The target is a bacterial DUF3883 domain-containing protein.

Target sequence: MGWCQISRRVDPDIRRKSELAAENFLVAALREEGYPEDRIERVGHLKLGFGIRAHHVIDEMTGEVHVKRFEVKSRARGQPVRLTTNEWCKAQQFSDTYWLSVIRVSLGESSELVRIKNPAACLDHAKREIVAGRFLEIPAEAVMAVGWCES

Starting binder: MTPDQRRINDAIAELAAQGLAGDPDYALILAAAEFFRELDPDDPDQRREQERLKRKIGRHVDAIRRRARAA

All structures and outcomes here are computed, and none has been confirmed by experiment.

The first variant, A21Q, improves predicted binding. This binder loop position rests against target T62 with either side chain. The longer glutamine may cover more of that surface, though no new contact explains the gain. Q21 is carried forward.

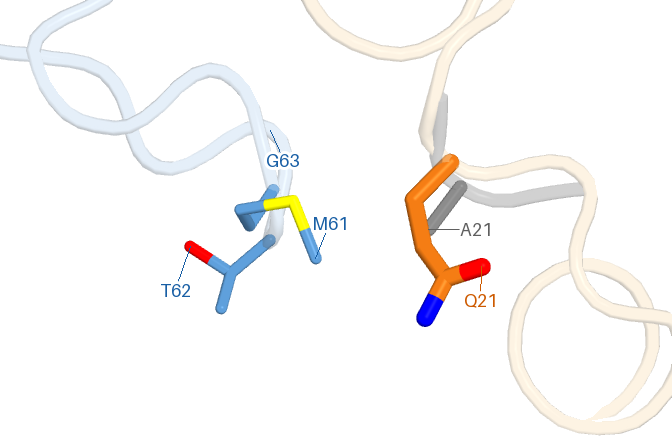
A21Q beside target M61, T62 and G63, with the old side chain in gray, the new one in orange and target residues in blue. Throughout, dashed lines are the polar contacts of just the one model drawn; the text counts only contacts that most of the models share.

F35D sharply reduces predicted binding. In binder helix 2, F35 lies against target V43, L46, L48 and R53. Aspartate forms a salt bridge with R53 and a hydrogen bond with H55 but abandons the nonpolar residues. The binder shifts, gaining some contacts elsewhere while losing those with target R39, T62 and G63. New polar bonds apparently cannot make up for a ring on this hydrophobic patch.

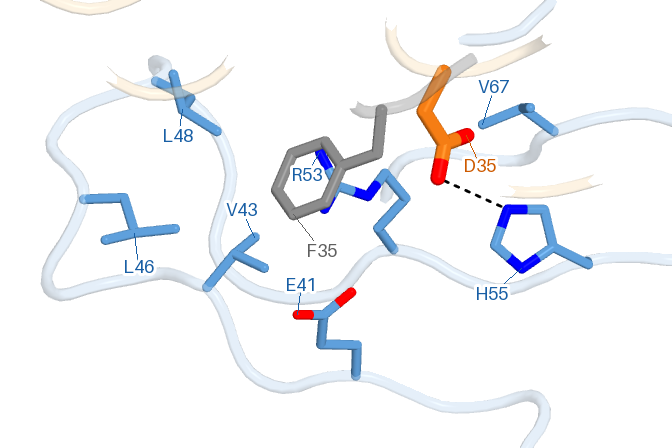
F35D with target V43, L46, L48, R53 and H55.

Q21A + Q46S is predicted to be very harmful, and the model cannot place the binder reliably. Q46, in binder helix 3, had hydrogen-bonded to the backbone of target L46 and touched L48. Since Q21A merely restores the starting residue, which supported an interface, suspicion falls on the serine, probably too short to reach that backbone.

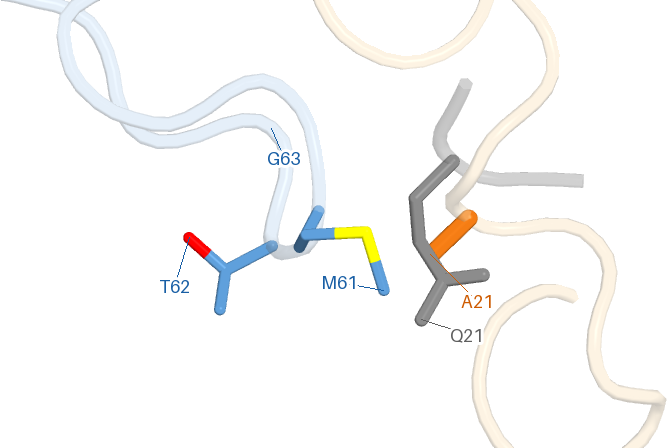
Q21A near target M61, T62 and G63.

With A27L + E34N + L39F, predicted binding is greatly reduced and no dependable pose emerges. Binder A27 had only grazed the target around V57 and G63, E34 had paired with target R69, and loop residue L39 had leaned on target L48. Lost charge or crowding by the larger side chains could be responsible, but the effects cannot be separated.

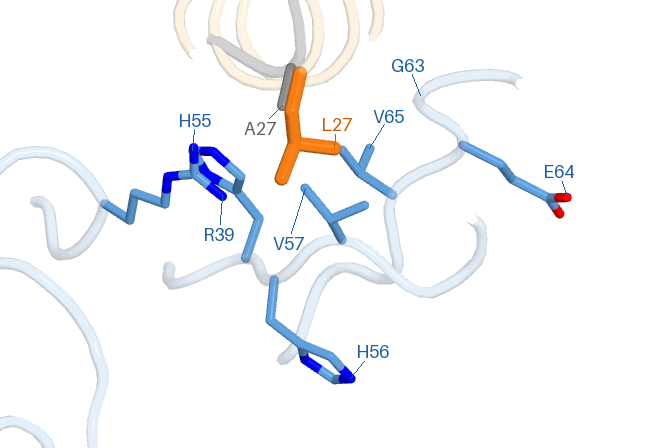
A27L laid onto the earlier design's pose, among target R39, H55, V57, G63 and V65.

E34L alone is predicted to be very harmful. The salt bridge from binder helix 2 to target R69 disappears, and leucine scarcely reaches V67 or R69. Binder F35 also moves off target V43 and L46 toward V67, and binder A31 loses its backbone hydrogen bond to R53. The acid thus seems to help hold the helix in register.

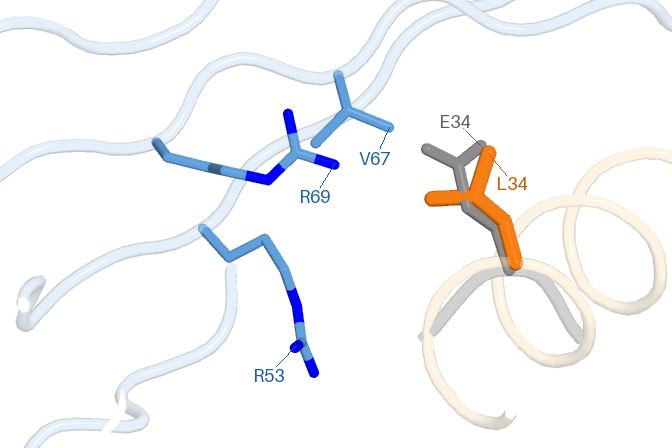
E34L facing target R53, V67 and R69.

Predicted binding falls steeply with Q21Y + F35R + E49Q, which yields no trustworthy complex. E49Q removes a binder charge that sat near the like-charged target E41, while F35R puts a positive charge where the ring met nonpolar residues and R53. Given F35D, the lost ring is a plausible cause, although the other replacements may contribute.

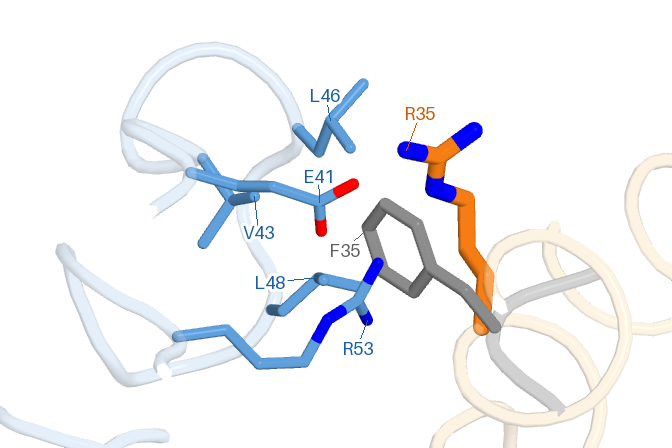
F35R with target E41, V43, L46, L48 and R53.

R52H reduces predicted binding. The arginine in binder helix 3 forms a salt bridge with target E41, whereas histidine makes no lasting contact. Being shorter and mostly uncharged, it probably lacks both the reach and the attraction needed.

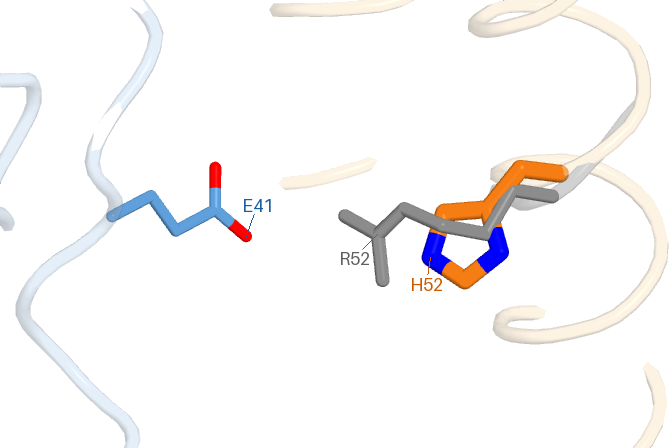
R52H opposite target E41.

F35Y adds only a hydroxyl, yet is predicted to be very harmful. Tyrosine keeps target V43 and R53 and touches E41, but leaves L46 and L48. Elsewhere the binder gains contacts at target T62 and G63 and loses those at D38 and R39. Together with F35D, this suggests that the patch tolerates polar groups poorly, even on an aromatic ring.

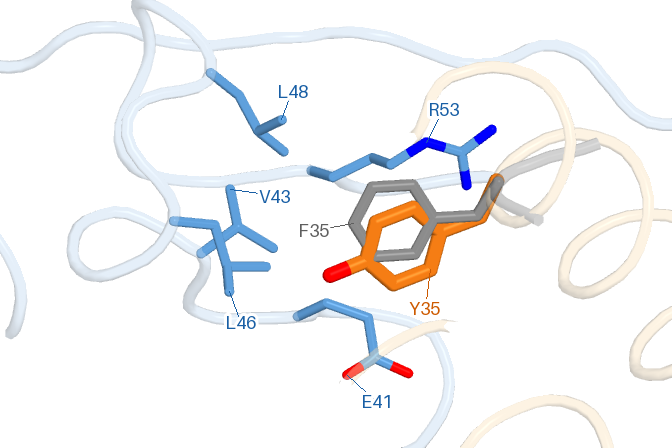
F35Y among target E41, V43, L46, L48 and R53.

D25N + E34V + F35R strongly reduces predicted binding and leaves the binder's placement uncertain. Binder D25 had no stable target contact. The other replacements remove the acid facing target R69 and the ring on the hydrophobic patch, so the result agrees with the single replacements at those positions.

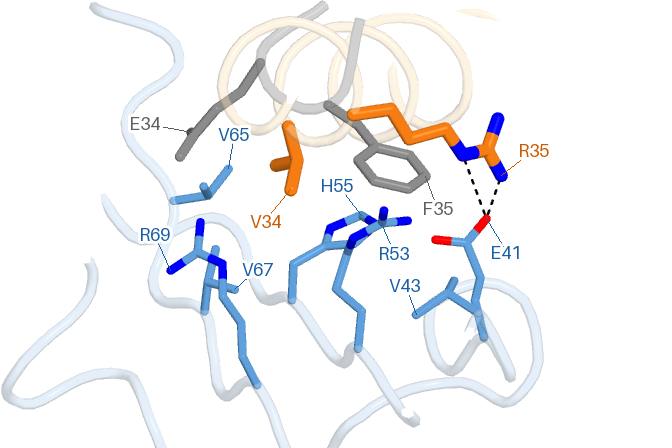
F35R and E34V near target V43, R53, V67 and R69.

Y26F + L30R, both in binder helix 2, is predicted to be helpful. Phenylalanine sits against target G63 as tyrosine did. L30 only brushed target G63, E64 and V65, whereas arginine hydrogen-bonds to the backbone of T62. A long donor suits an exposed loop backbone and may explain the gain, though neither replacement is tested alone. Both enter the best design so far.

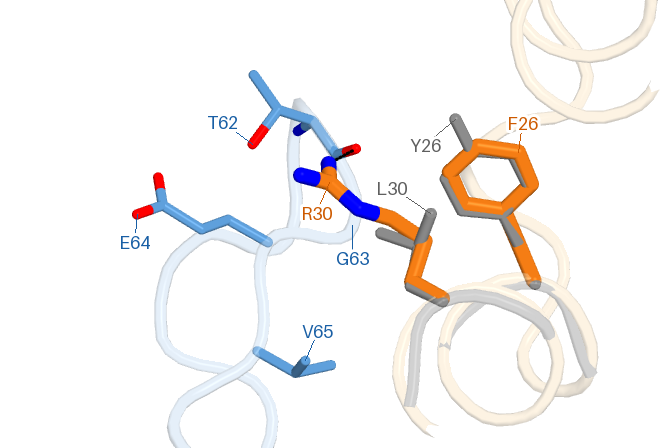
L30R and Y26F along target T62, G63, E64 and V65.

A27I + E34W + E38L is predicted to be very harmful, with no credible pose. Binder E38 had formed salt bridges with target R53 and R69 and rested on F94. Replacing it along with E34 leaves those arginines without their acidic partners, a likely cost, although the added bulk at binder positions 27 and 34 could also matter.

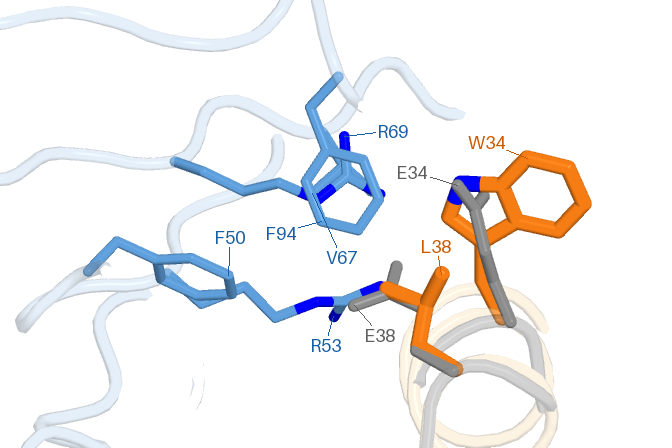
E38L and E34W laid onto the earlier design's pose, beside target R53, R69 and F94.

D45A leaves predicted binding essentially unchanged. The aspartate in binder helix 3 barely reaches target H45 and L46, and alanine just skims L46, so little seems to be at stake. The best design so far keeps D45.

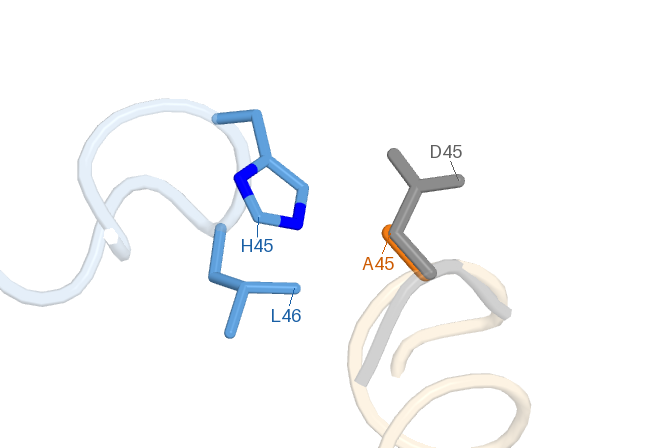
D45A next to target H45 and L46.

For R30N + D45W, predicted binding is much reduced. Asparagine trades the hydrogen bond to the target T62 backbone for one to G63 and touches V65, while tryptophan settles against target K47. The binder shifts, losing the Q21 contact with target T62 and the backbone bonds to target R39 and R53. Either replacement could be drawing it out of position, and the contacts gained do not compensate.

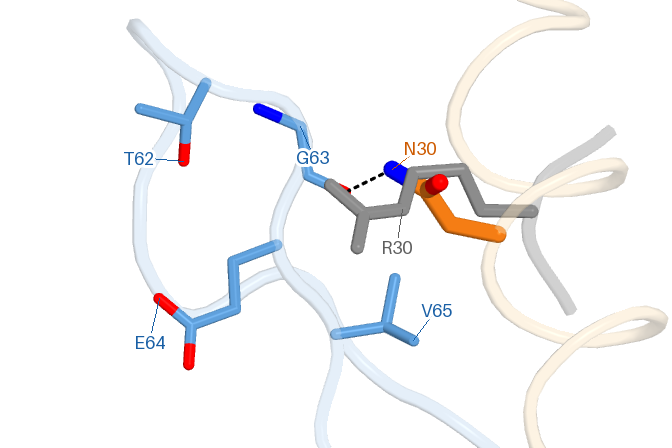
R30N beside target T62, G63, E64 and V65.

A27P + L28D + D45A improves predicted binding. Proline, compact and well suited to the first turn of a helix, nestles against target V57 and G63, which alanine hardly touched. Binder L28 had lain against target D38, and aspartate instead forms a salt bridge with R39 and a hydrogen bond with H55. The gain comes even though binder F26 leaves target G63 and F35 leaves L46. Since D45A alone was predicted to be harmless, the benefit probably comes from P27, D28 or both. All three are carried forward.

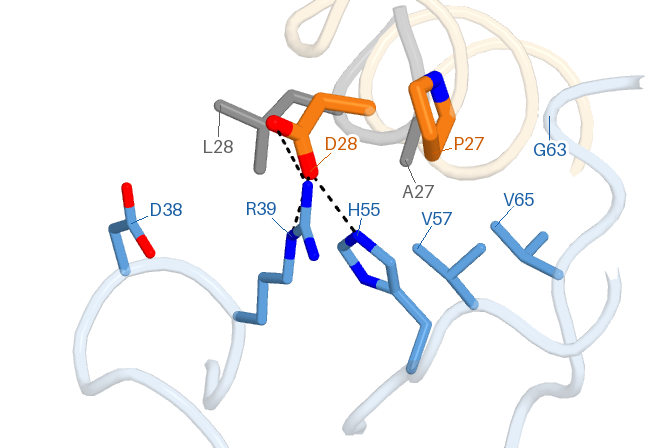
A27P and L28D with target D38, R39, H55, V57 and G63.

Q21M is predicted to be harmless but brings no clear gain. Methionine lies on target T62 just as glutamine does, and binder F26 now touches T62 too. Side-chain length may matter more here than polarity. Q21 stays.

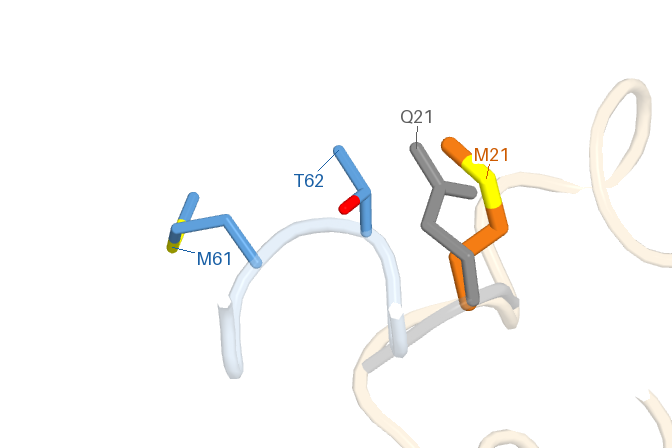
Q21M near target M61 and T62.

Q21Y + E38M + Q46L greatly reduces predicted binding, and the model finds no reliable arrangement. Methionine cannot keep the salt bridges from binder E38 to target R53 and R69, and leucine's side chain cannot hydrogen-bond to the target L46 backbone. Tyrosine also adds bulk beside target T62. Any of these might account for the loss.

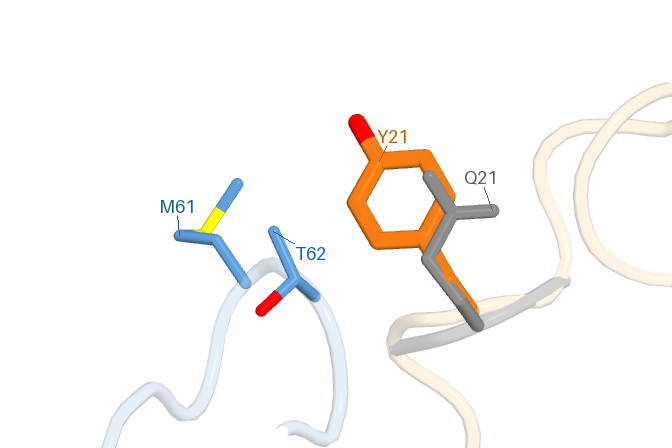
Q21Y laid onto the earlier design's pose, by target M61 and T62.

The best design overall carries A21Q + Y26F + A27P + L28D + L30R + D45A. Its interface is modelled with confidence, and its predicted binding is greatly improved over the start.

Final binder: MTPDQRRINDAIAELAAQGLQGDPDFPDIRAAAEFFRELDPDDPAQRREQERLKRKIGRHVDAIRRRARAA

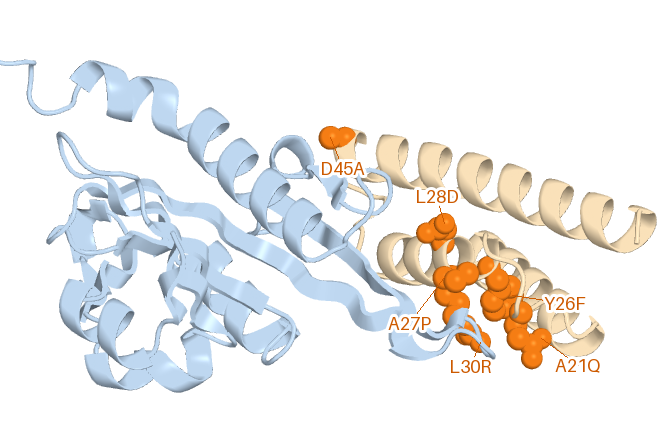
The final complex, with the target in pale blue, the binder in pale orange and side chains that differ from the start as orange spheres.

The predictions favor a binder with phenylalanine at position 35, against target V43, L48 and R53, and glutamates at 34 and 38 facing the target's R53 and R69 pair. The evidence is direct for F35 and E34, while E38 was changed only in combinations. In helix 3, they favor a long positive side chain at 52, which joins K56 in pairing with target E41, and probably glutamine at 46 to reach the target L46 backbone.

The predicted gains lie in and just before the start of binder helix 2. Glutamine or methionine at 21 suits target T62. Proline at 27 against target V57 and G63, aspartate at 28 toward R39 and H55, and arginine at 30 toward the T62 backbone all belong to improved variants, though none is isolated. Binder position 45 accepts aspartate or alanine. The changes to avoid are polar or charged groups at binder position 35, loss of the acids at 34 and 38, and shorter side chains at 46 and 52.